The target was a blue (type 1) copper domain-containing protein from Gemmatimonadota.

Target sequence: MTMTPRTLALVALLLAACGGAKDAAPAGDAAPAAPTAPAATGKVIEIQMITDGTSNRYEPAEIEAHPGDVLRFTLQVGVHNVHFLADSNPGIPNLPPASDMLQLPGQTVDVIVNFPVGKTIYFQCDPHALLGMVGHVKIES

Starting minibinder sequence: QNEENRLLTKEEYREIVRELKKKLREMRKYVKNPKGLSPIELKYAKMDLRDFEKSFEVFKKLFKKGKATRRFFKLILLLYKAFIKNFIDR

All structures and effects on binding described here were computed rather than measured.

## Variant 1: helix 2

With Tyr44→Trp + Asp51→Thr + Lys54→Gln + Leu62→Phe, the starting binder was predicted to bind far more weakly. Its Tyr44 had rested against target Val77, Lys54 against Leu131, and Leu62 faintly against Leu130. Binder Asp51 had hydrogen-bonded to target Asn56 and His128. The variant could not be placed reliably, and no single change could be blamed.

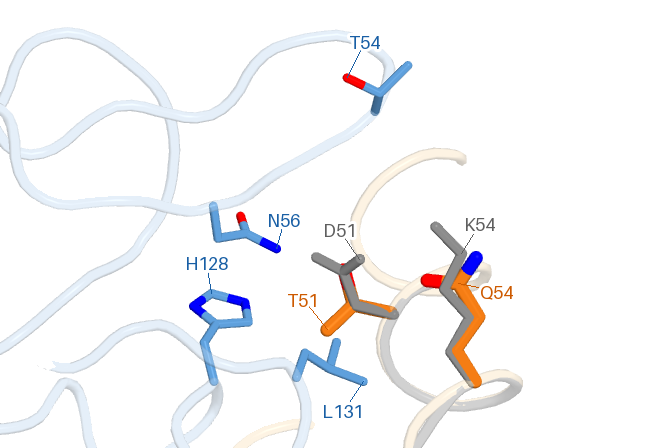
Asp51→Thr and Lys54→Gln overlaid on the earlier pose near target Thr54, Asn56, His128 and Leu131, with old side chains gray, new ones orange and target residues blue. Dashes in these pictures mark polar contacts in a single prediction; the text goes by what most predictions agree on, which may be fewer bonds.

## Variant 2: position 76

Swapped into the baseline (the best design so far), Ile76→Phe severely impaired predicted binding. The isoleucine, on helix 3, had packed against target Leu130. No dependable binding arrangement emerged with phenylalanine, whose rigid ring may have been too bulky.

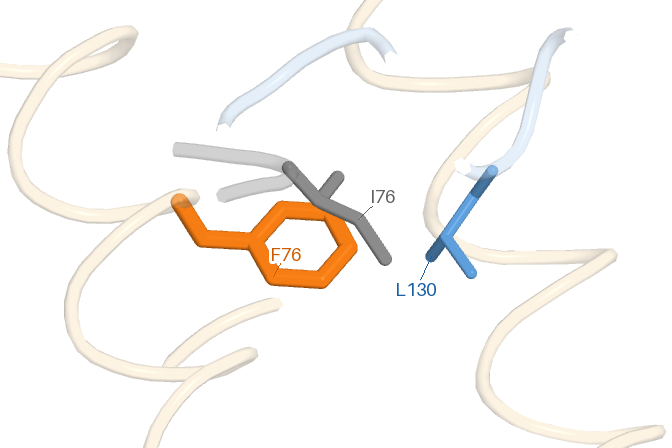
Ile76→Phe beside target Leu130.

## Variant 3: position 55

Ser55→Thr was judged strongly destabilizing for the modelled complex. The helix 2 serine had only grazed target Pro127, Leu130 and Leu131. Threonine packed against Leu130, while binder Ile76 lost that contact and binder Met47 reached target Gly53. The added methyl group may have crowded out a better partner for Leu130.

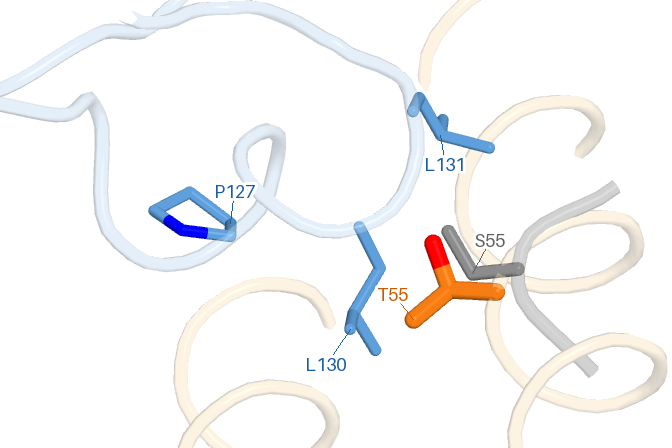
Ser55→Thr near target Pro127, Leu130 and Leu131.

## Variant 4: all three helices

The computed effect of Glu19→Leu + Met47→Gln + Leu75→Ile + Leu78→Arg was to weaken binding greatly. Binder Glu19 had lacked a steady contact, but Met47 had touched target Thr51, Leu75 had touched Asp126, and Leu78 had lain against Met101, Asp126 and Pro127. A charge in that partly hydrophobic site was one plausible cause, although the variant's position was too uncertain to tell.

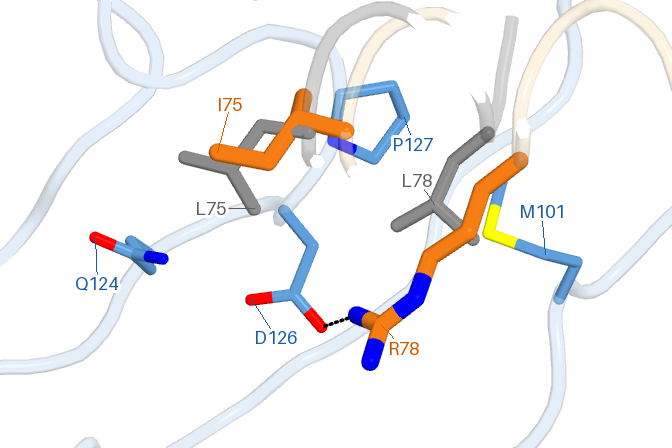
Leu75→Ile and Leu78→Arg near target Met101, Gln124, Asp126 and Pro127.

## Variant 5: position 72

With Phe72→Leu, predicted affinity stayed about level with the baseline, which was kept. Both side chains packed against target Leu130 from helix 3, suggesting that this contact did not require an aromatic ring.

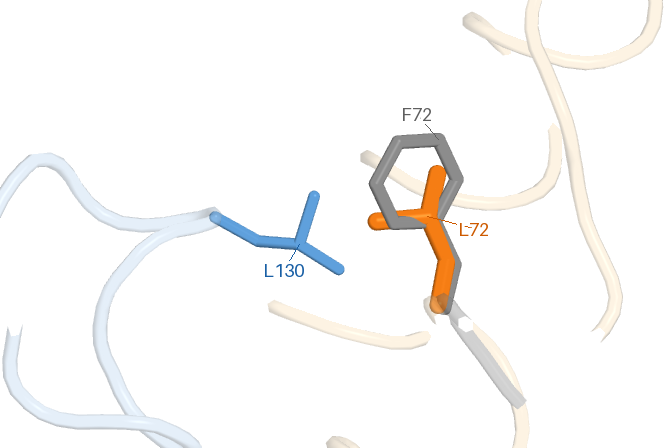
Phe72→Leu beside target Leu130.

## Variant 6: position 78

Leu78→Tyr rendered the modelled binder far less adherent to the target. Tyrosine kept the contacts with target Asp126 and Pro127 but missed Met101, and neighbouring binder Leu79 came away from target His128. The flat, longer side chain apparently fitted this surface less well than leucine.

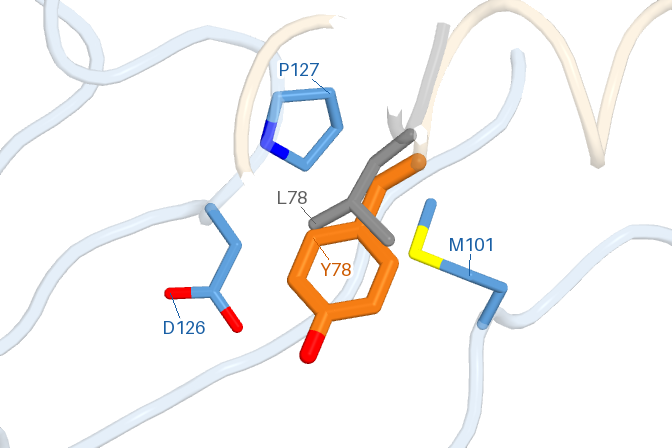
Leu78→Tyr near target Met101, Asp126 and Pro127.

## Variant 7: position 86

Given Asn86→Gln, the binder was predicted to bind better, and this variant became the baseline. The helix 3 asparagine had hydrogen-bonded to target Gln103, whereas the longer glutamine merely brushed Val79 and Gln103. Binder Met47 gained contact with target Gly53, but binder Asp51 lost its hydrogen bond to His128. These contacts did not readily explain the gain.

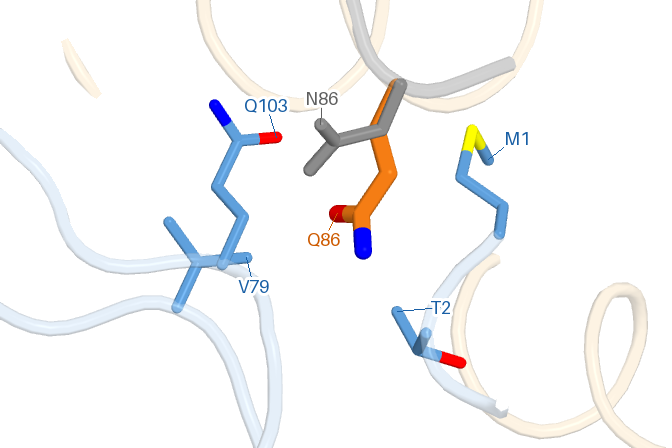
Asn86→Gln with target Met1, Thr2, Val79 and Gln103.

## Variant 8: positions 54 and 82

Introduced into the new baseline, Lys54→Arg + Ala82→Asn boosted predicted binding, and both changes were carried forward. Each position kept its target partner, Leu131 and Val79 respectively. The binder shifted, however, bringing its Ser55 against target Leu130, Lys85 against Gln103 and Gln86 against Val79. This broader packing may have explained the gain, which could not be assigned to either change alone.

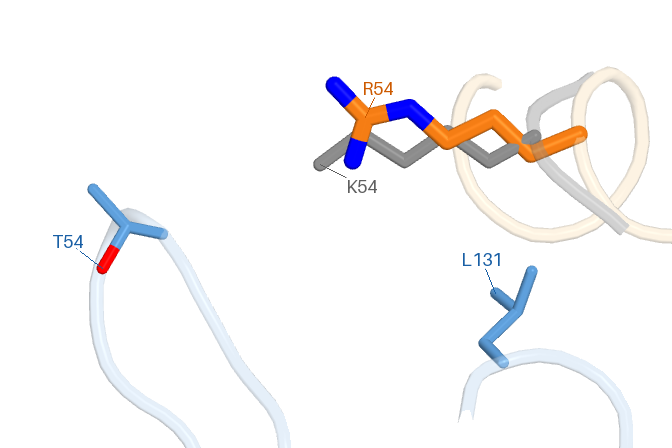
Lys54→Arg near target Thr54 and Leu131.

## Variant 9: positions 5, 40, 75 and 78

The computed verdict on Asn5→Phe + Ile40→Lys + Leu75→Ala + Leu78→Phe was a large loss of binding. Binder position 5 exchanged a hydrogen bond to target Asp87 for packing, and position 40 still had no steady partner. Ala75 touched target Pro127 instead of Asp126, while Phe78 retained both.

As the binder shifted, its Arg54 hydrogen-bonded to the backbone of target Thr54, but its Met47 left Gly53, Lys85 left Gln103, and Arg71 lost its salt bridge to Asp87. Forfeiting the polar pairing with that carboxylate may have been costly.

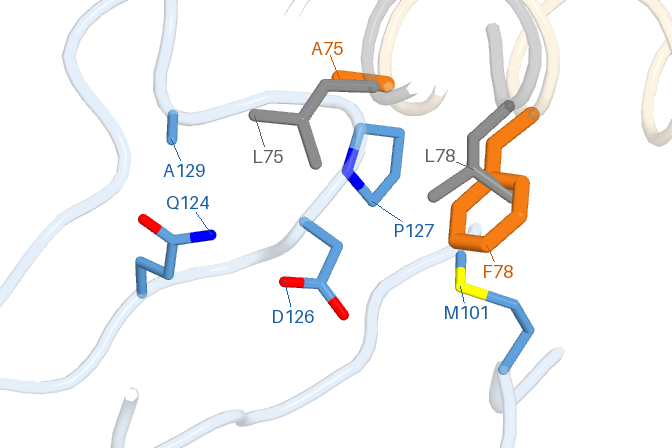
Leu78→Phe and Leu75→Ala near target Met101, Gln124, Asp126, Pro127 and Ala129.

## Variant 10: positions 75 and 82

What Leu75→Ile + Asn82→Gly did to predicted binding was weaken it sharply. The original helix 3 residues had met target Asp126 and Val79 respectively, and the variant found no credible placement. Glycine and β-branched isoleucine both favor helices less than leucine does, so the helix itself may have suffered.

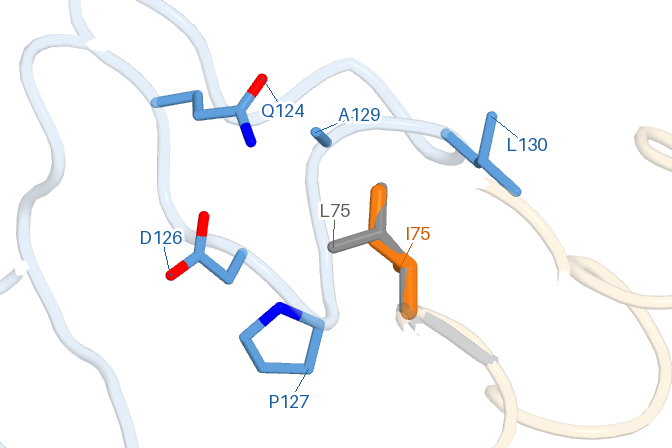
Leu75→Ile near target Gln124, Asp126, Pro127, Ala129 and Leu130.

## Variant 11: position 55

With Ser55→Phe, expected affinity fell far below the baseline. The serine had by then been packing against target Leu130, and its replacement left the binder's position unresolved. Together with the threonine result, this suggested little spare room here.

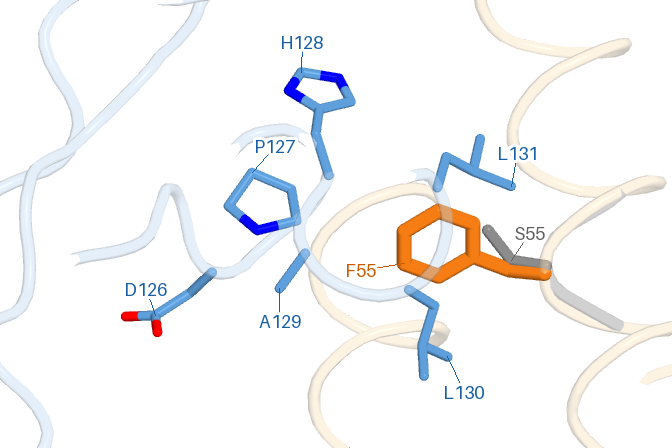
Ser55→Phe overlaid on the earlier pose near target Asp126, Pro127, His128, Ala129, Leu130 and Leu131.

## Variant 12: positions 84 and 86

Ile84→Val + Gln86→Met made the binder cling much less well in the prediction. Position 84 had no steady target contact in either form, while Met86 lay against target Gln103 rather than Val79. The binder moved, hydrogen-bonding its Asp51 to target His128 and its Arg54 to the Thr54 backbone, but withdrawing Met47 from Gly53 and Lys85 from Gln103. New hydrogen bonds thus did not guarantee a better outcome.

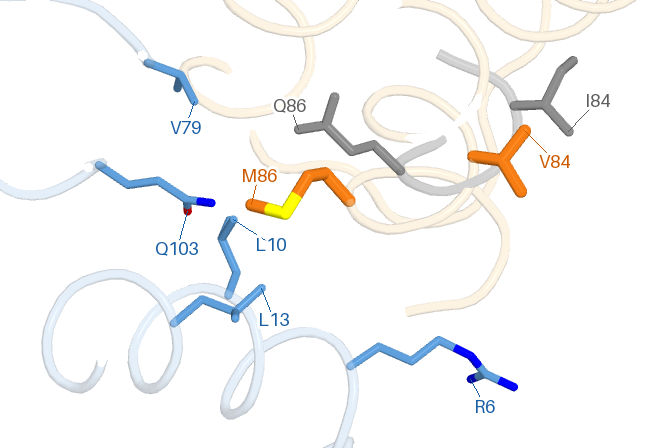
Gln86→Met and Ile84→Val with target Arg6, Leu10, Leu13, Val79 and Gln103.

## Variant 13: helices 2 and 3

With Met47→Ile + Phe72→Asp + Phe73→Tyr + Leu75→Asn, binding was expected to improve, and all four changes entered the baseline. Ile47 kept only Gly53 of methionine's target partners, Thr51, Gly53 and Ser55. Binder Asp72 still touched target Leu130, Asn75 still touched Asp126, and position 73 remained without a steady contact.

In the shifted complex, binder Arg50 hydrogen-bonded to the backbone of target Gly53 and binder Leu79 regained His128, although binder Ser55 left Leu130. Asparagine may have suited the acidic Asp126 better than leucine, but no change was isolated.

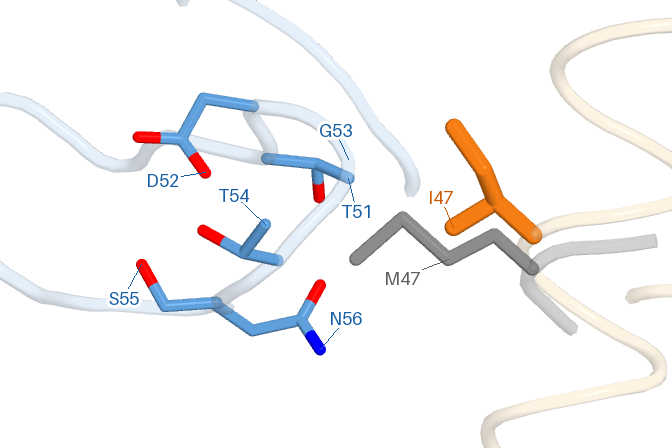
Met47→Ile near target Thr51, Asp52, Gly53, Thr54, Ser55 and Asn56.

## Variant 14: position 47

Placed in the baseline, Ile47→Leu scarcely altered predicted binding and was not adopted. Both isomers rested on target Gly53, whose exposed backbone seemed indifferent to where the side chain branched.

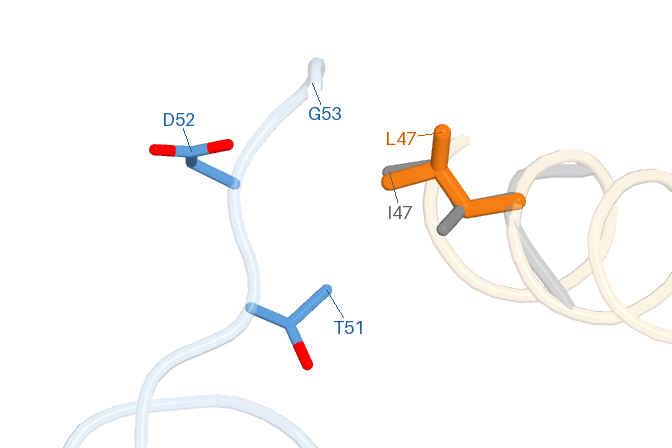
Ile47→Leu near target Thr51, Asp52 and Gly53.

## Variant 15: positions 47, 51, 62 and 86

Ile47→Val + Asp51→Arg + Leu62→Glu + Gln86→Arg was judged highly destabilizing for the computed complex. Binder Ile47, Leu62 and Gln86 had touched target Gly53, Leu130 (lightly) and Val79 respectively, while Asp51 had hydrogen-bonded to Asn56 and packed against Leu131. No trustworthy arrangement remained. Reversing the charge at position 51 was a plausible but unproven cause.

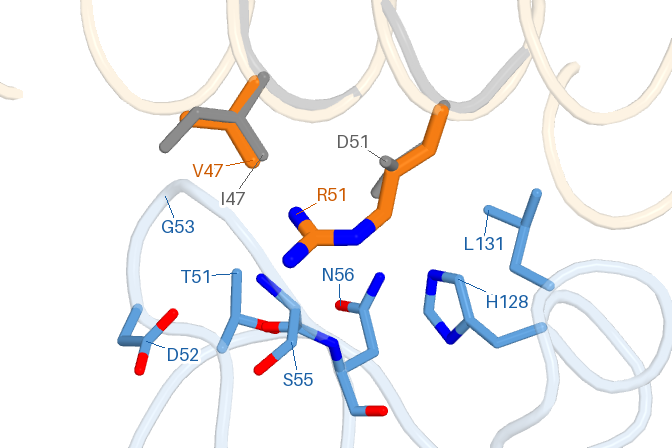
Asp51→Arg and Ile47→Val overlaid on the earlier pose near target Thr51, Asp52, Gly53, Ser55, Asn56, His128 and Leu131.

## Variant 16: position 85

Lys85→Arg left predicted binding essentially as it was, and lysine was kept. Lysine had packed against target Gln103 from helix 3, whereas arginine only skimmed it, suggesting that close packing there mattered little.

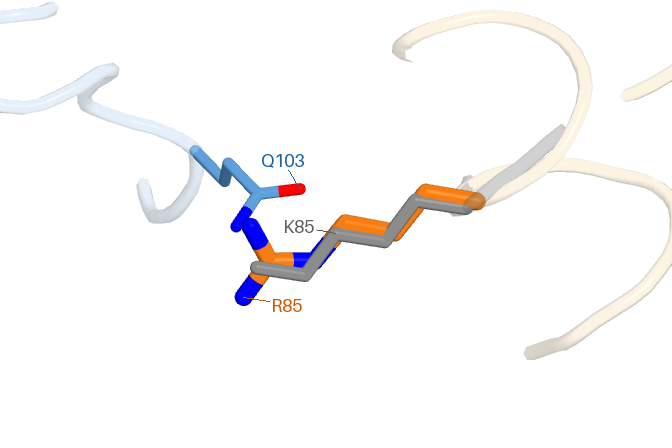
Lys85→Arg beside target Gln103.

## The resulting design

Variant 13 was the best overall, with a confidently modelled interface and far stronger predicted binding than the start. It combined Met47→Ile + Lys54→Arg + Phe72→Asp + Phe73→Tyr + Leu75→Asn + Ala82→Asn + Asn86→Gln.

Final sequence: QNEENRLLTKEEYREIVRELKKKLREMRKYVKNPKGLSPIELKYAKIDLRDFERSFEVFKKLFKKGKATRRDYKNILLLYKNFIKQFIDR

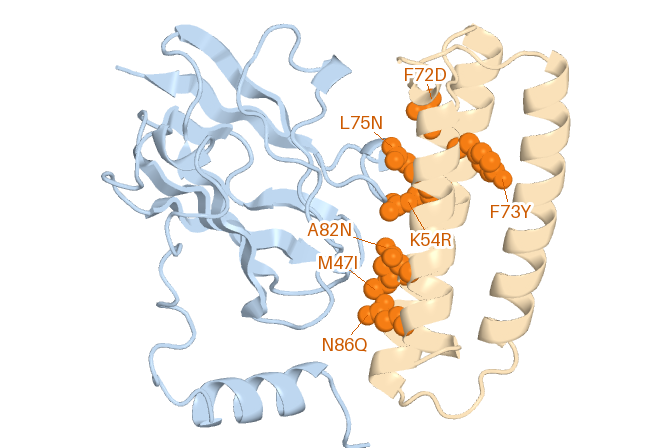
The whole final complex, with the target pale blue, the binder pale orange and side chains differing from the start as orange spheres.

The predictions favored aliphatic packing at the centre of the interface: binder Val58 and Ile76 against target Leu130, Leu78 against Met101, Asp126 and Pro127, and Leu79 against Pro127 and His128. Around this core, the preferred design paired binder Asp51 with target Asn56, Arg71 with Asp87, and Arg50 with the Gly53 backbone. Glutamine was favored at binder position 86, near target Val79, while Arg54, Asn75 and Asn82 were supported only in combination with other changes.

Binder position 47 accepted isoleucine or leucine, position 85 lysine or arginine, and position 72 even aspartate in combination. Every variant replacing Asp51 fared badly, though always alongside other changes. Most clearly, the predictions argued against enlarging binder Ser55 or placing aromatic rings at positions 76 and 78.